# Nanobody replacements against an ASCH domain

The target was an ASCH domain from Enterobacterales.

Target sequence: MANELLQLVLSGDKTATCGSYASYRQEKSPLLGDYSVILDGRGEPACVIRTLSLRLIRYCDVTAEMAAKEGEGDKSLEFWQQGHRAFFSREGSFAPDMWLVFEEFELVEAI

Starting nanobody, numbered sequentially: QLQLVESGGGLVQAGGSMRLSCAASGTISYYAMGWHRQAPGKQRELVAKIVGGITIYDDSVKGRFTISRDNTKNTVYLQMNSLKVEDTAVYYCAANHQLERYGFYWGQGTQVTVSS

All structures and binding outcomes came from prediction, and none were measured.

## 1. T27S/Q98Y

T27S/Q98Y left predicted binding about unchanged, and the start remained the running best. In the binder's CDR3, Tyr98 kept the hydrogen bond from Gln98 to target Glu103, lost a backbone bond to Thr17, and added packing that included target Pro30, Ile38 and Ile49. In CDR1, Ser27 lost the threonine's contact with target Gly41. Gains and losses may have cancelled.

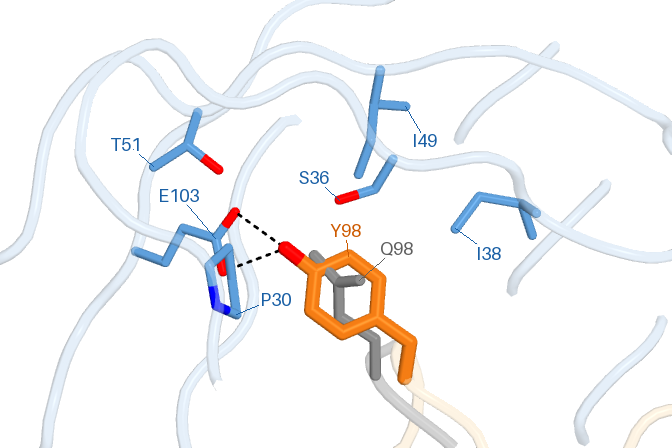
Q98Y beside target Pro30, Ile38, Ile49 and Glu103, with the old side chain gray, the new one orange and target residues blue. Each close-up shows one of several predicted models, with close polar atoms joined by dashes; some don't hold up in repeat predictions, and the text doesn't count them.

## 2. N96Y

N96Y ranked far higher and became the running best. In CDR3, Asn96 had only grazed Glu27 in a target loop, whereas Tyr96 rested against it. The larger aromatic side chain probably filled space that asparagine left open.

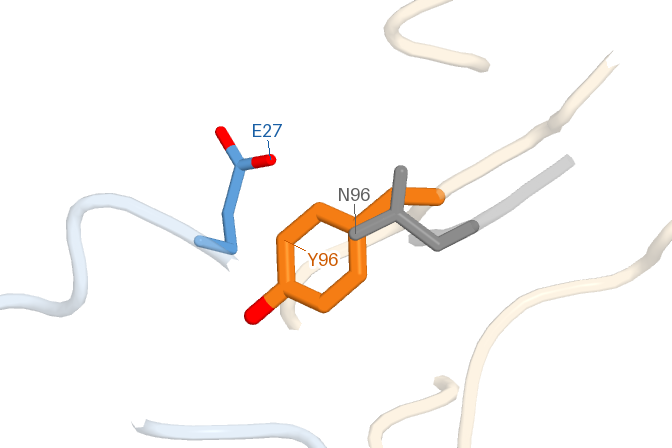
N96Y beside target Glu27.

## 3. S29A

With S29A, predicted affinity was about the same, and the replacement was not kept. This CDR1 position moved its contact from target Arg42 to Gly41, and binder Gln98 lost its backbone hydrogen bond to target Thr17. The serine hydroxyl appeared dispensable.

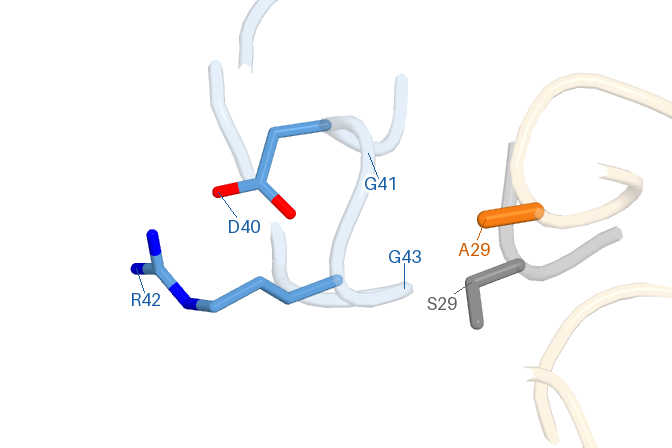
S29A beside the target loop from Asp40 to Gly43.

## 4. L99E

L99E greatly reduced predicted binding and was discarded. Leu99 in CDR3 had sat among target Leu5, Val9, Lys14, Ile38 and Phe105, a largely hydrophobic pocket. The variant could not be placed reliably on the target, plausibly because burying a carboxylate there is costly.

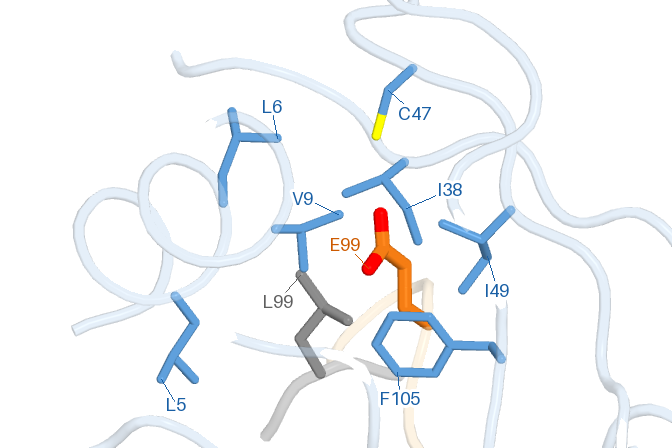
L99E laid onto the earlier pose, near target Leu5, Val9, Ile38 and Phe105.

## 5. S29T/K49N/E100Y

S29T/K49N/E100Y ranked far lower and was dropped. In the running best, Ser29 touched target Arg42, Lys49 in CDR2 formed a salt bridge with target Glu27, and Glu100 in CDR3 lay against target Met1 and Leu5. No dependable pose emerged for the variant. Losing the charge pair or adding bulk at position 100 could have mattered, but the effects were not separable.

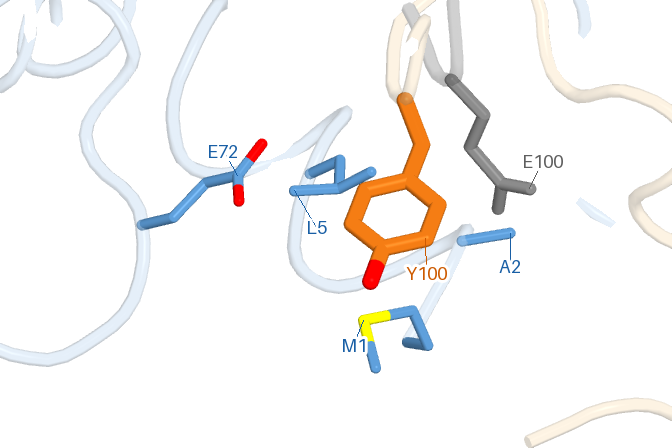
E100Y near target Met1, Ala2, Leu5 and Glu72.

## 6. S29A/E100G

Predicted affinity was far lower for S29A/E100G, which was not kept. Its pose was too uncertain to assign contacts. Since S29A alone had been neutral, E100G was the likely cause: glycine removed the side chain that met target Met1 and Leu5, and may also have loosened CDR3.

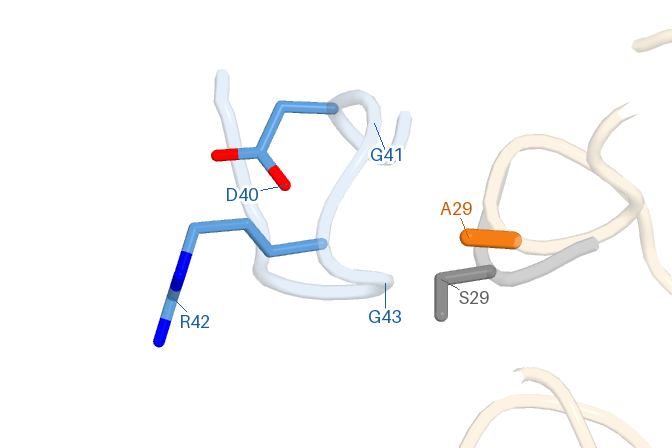
S29A near target Asp40, Gly41, Arg42 and Gly43.

## 7. Y102N/F104N

Y102N/F104N sharply reduced predicted binding, so the running best stood. In CDR3, Tyr102 had lightly contacted target Cys18, Gly19, Ser20 and Ser23, while Phe104 lay against target Gln26 and Glu27. The variant had no reliable pose. Two small amides probably could not replace the surface of two rings, although neither replacement was tested alone.

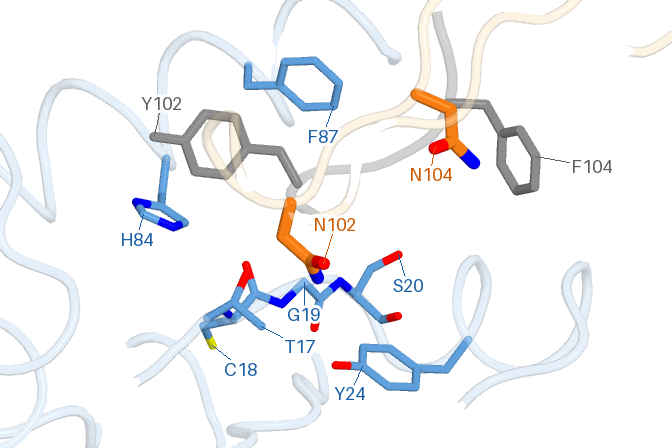
Y102N/F104N laid onto the earlier pose, near target Thr17 to Ser20, Tyr24, His84 and Phe87.

## 8. E100D

E100D ranked lower and was set aside. Binder Glu100 had packed against target Met1 and Leu5, but Asp100 only brushed Leu5 and Thr17. Because the charge was conserved, the loss suggested that side-chain reach mattered here.

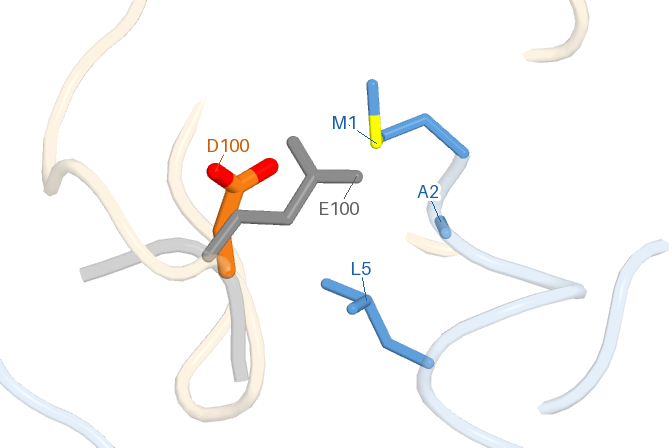
E100D beside target Met1, Ala2 and Leu5.

## 9. S29A/I54S/G103L

S29A/I54S/G103L improved predicted binding, and all three replacements were carried forward. In CDR3, Leu103 packed against Phe87 on a target helix, which Gly103 had scarcely reached. Ala29 retained contact with target Arg42, and CDR2 position 54 had no stable contact before or after. Elsewhere, binder His36 and Leu46 gained contacts with target Gln26 and Lys28, while binder Tyr30 lost some packing. The hydrophobic pairing at position 103 was a plausible contributor, but it was not isolated.

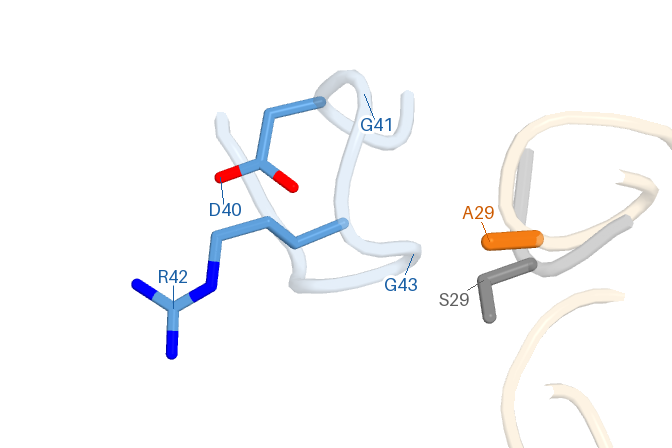
S29A alongside target Asp40 to Gly43.

## 10. V51L/I56D

Predicted affinity was higher with V51L/I56D, which became the running best. Both positions lie in CDR2. The longer Leu51 settled against target Leu39, and Asp56 formed a salt bridge with target Lys28, where valine and isoleucine had made only glancing contacts. Either the hydrophobic reach or the complementary charge could have helped.

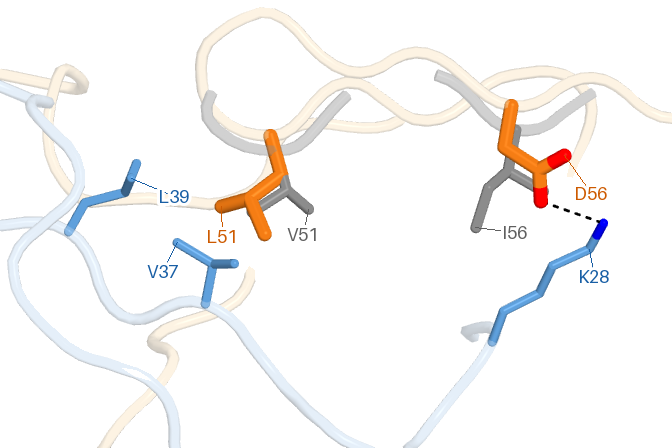
V51L/I56D with target Lys28, Val37 and Leu39.

## 11. D56M/Y96E/Q98I

D56M/Y96E/Q98I ranked far lower and was discarded. The variant could not be positioned with confidence, leaving only the old contacts as a guide. Met56 could not keep the salt bridge to target Lys28, and Glu96 would put a like charge near target Glu27. Ile98 lacked the amide of Gln98, which had hydrogen-bonded to the backbone of target Val37 and Leu39. Any of these might have contributed.

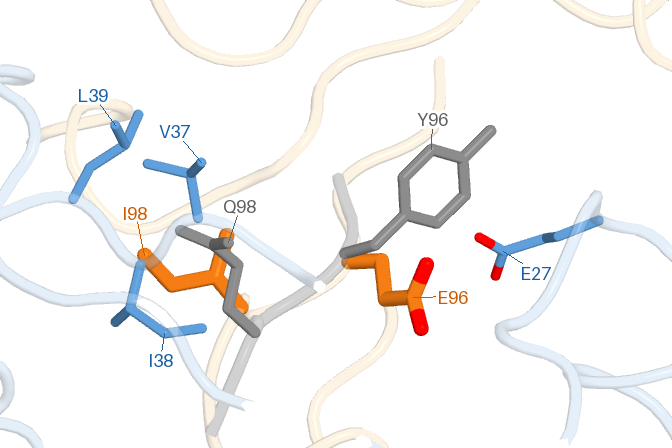
Y96E/Q98I near target Glu27, Val37, Ile38 and Leu39.

## 12. G52P/L99F/E100D

Predicted binding was greatly reduced by G52P/L99F/E100D, and none was retained. Pro52 in CDR2 took over contact with target Leu39 from binder Leu51, and Phe99 occupied the leucine's pocket, also touching target Leu6. Asp100 gained a salt bridge to target Lys14 and a hydrogen bond to Thr17, but lay near target Glu70 as well as Glu72. Repulsion or strain may have outweighed the added contacts. Only E100D had been tested alone, when it also ranked lower.

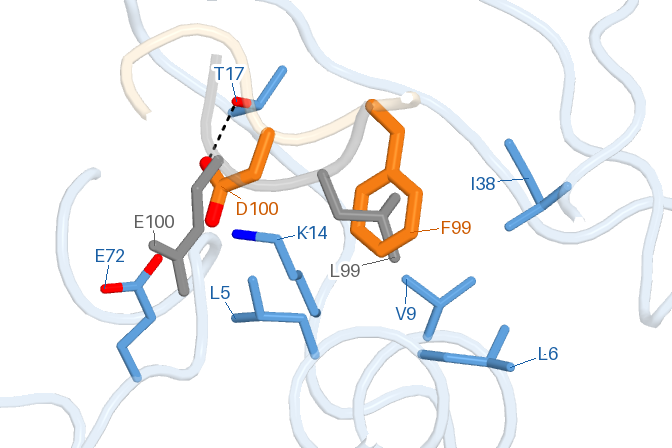
L99F/E100D among target Leu5, Leu6, Val9, Lys14, Thr17, Ile38 and Glu72.

## 13. H97L

H97L ranked far lower and was not kept. His97 in CDR3 had just reached target Leu5, whereas Leu97 lay against target Ala2. Binder Leu103 gained contact with target Met1, while framework Gln1 and Leu46 lost their packing against target Arg90 and Glu27. These modest changes did not explain so large a drop.

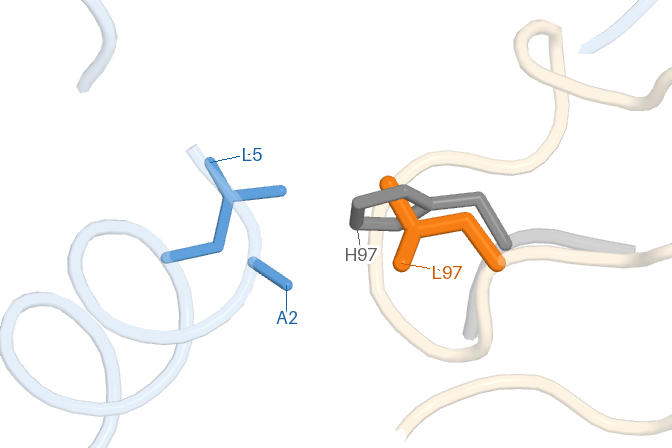
H97L beside target Ala2 and Leu5.

## 14. H97N

H97N improved predicted binding and joined the running best. Asn97 exchanged the histidine's marginal contact with target Leu5 for a hydrogen bond to target Asn3. Binder Thr27 and Tyr30 also gained contacts with target Met1 and Ala2, although binder Gln98 lost its bond to target Leu39. A compact polar amide seemed to suit the target's N-terminus better than histidine or leucine.

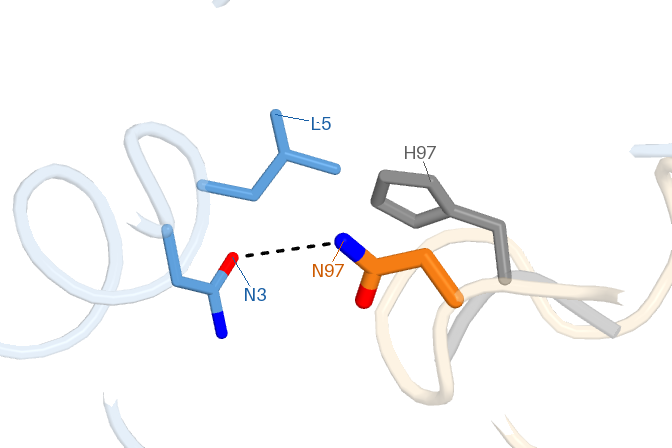
H97N beside target Asn3 and Leu5.

## 15. D56A

Predicted binding was essentially unchanged by D56A, so Asp56 stayed. In the running best, Asp56 no longer contacted the target consistently, and neither did Ala56 in the variant. The earlier salt bridge to target Lys28 therefore appeared unnecessary in this background.

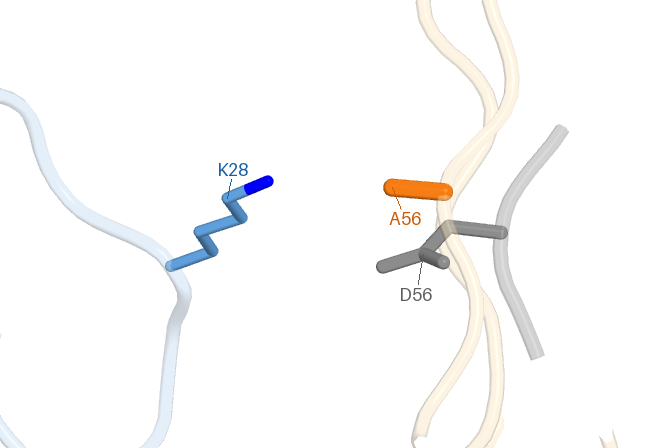
D56A near target Lys28.

## 16. K49G/L51G

K49G/L51G gave far lower predicted affinity and was rejected. Gly49 lost the lysine's packing and salt bridge with target Glu27, while position 51 only skimmed target Leu39 before and after. The pose shifted, and binder Gln1 and Thr27 lost contact with target Arg90 and Met1. The missing charge pair or a more flexible CDR2 may have been responsible.

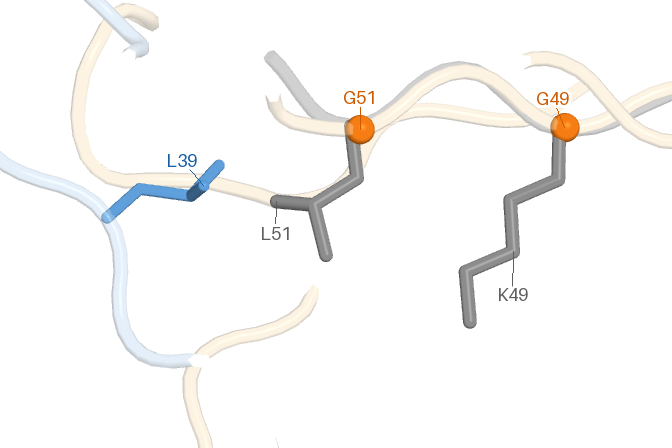
K49G/L51G near target Leu39, with the old binder laid onto the new pose.

## Final design and what the predictions favored

The best design came from trial 14 and ranked far higher than the start. It carried S29A/V51L/I54S/I56D/N96Y/H97N/G103L.

Final sequence: QLQLVESGGGLVQAGGSMRLSCAASGTIAYYAMGWHRQAPGKQRELVAKILGGSTDYDDSVKGRFTISRDNTKNTVYLQMNSLKVEDTAVYYCAAYNQLERYLFYWGQGTQVTVSS

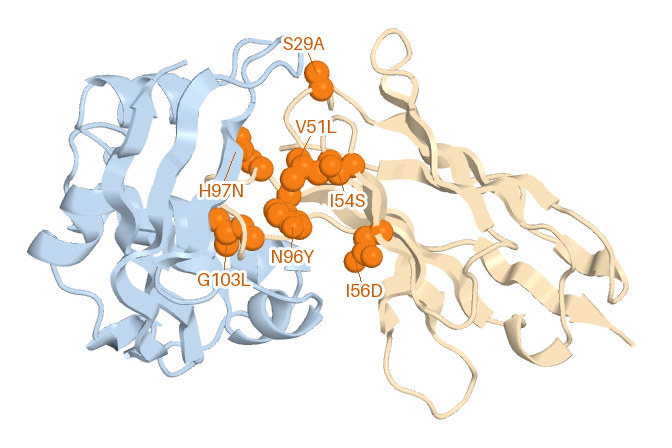
The final complex, with the target pale blue, the binder pale orange and side chains that differ from the start as orange spheres.

The predictions favored an interface carried by CDR3. Single replacements supported leucine at 99 in the pocket around target Leu5, Val9 and Ile38, tyrosine at 96 against target Glu27, asparagine at 97 bonding to target Asn3, and glutamate rather than aspartate at 100 beside target Leu5.

Combined replacements gave less direct support for lysine at 49 opposite target Glu27, leucine at 103 against target Phe87, and aromatic rings at 102 and 104 along the target stretch from Thr17 to Glu27. Binder positions 29 and 56 tolerated alanine.

The predictions argued against a negative charge at 99, leucine at 97 and shorter side chains at 100, and, less certainly, against stripping the side chains from 49 and 51 or the rings from 102 and 104.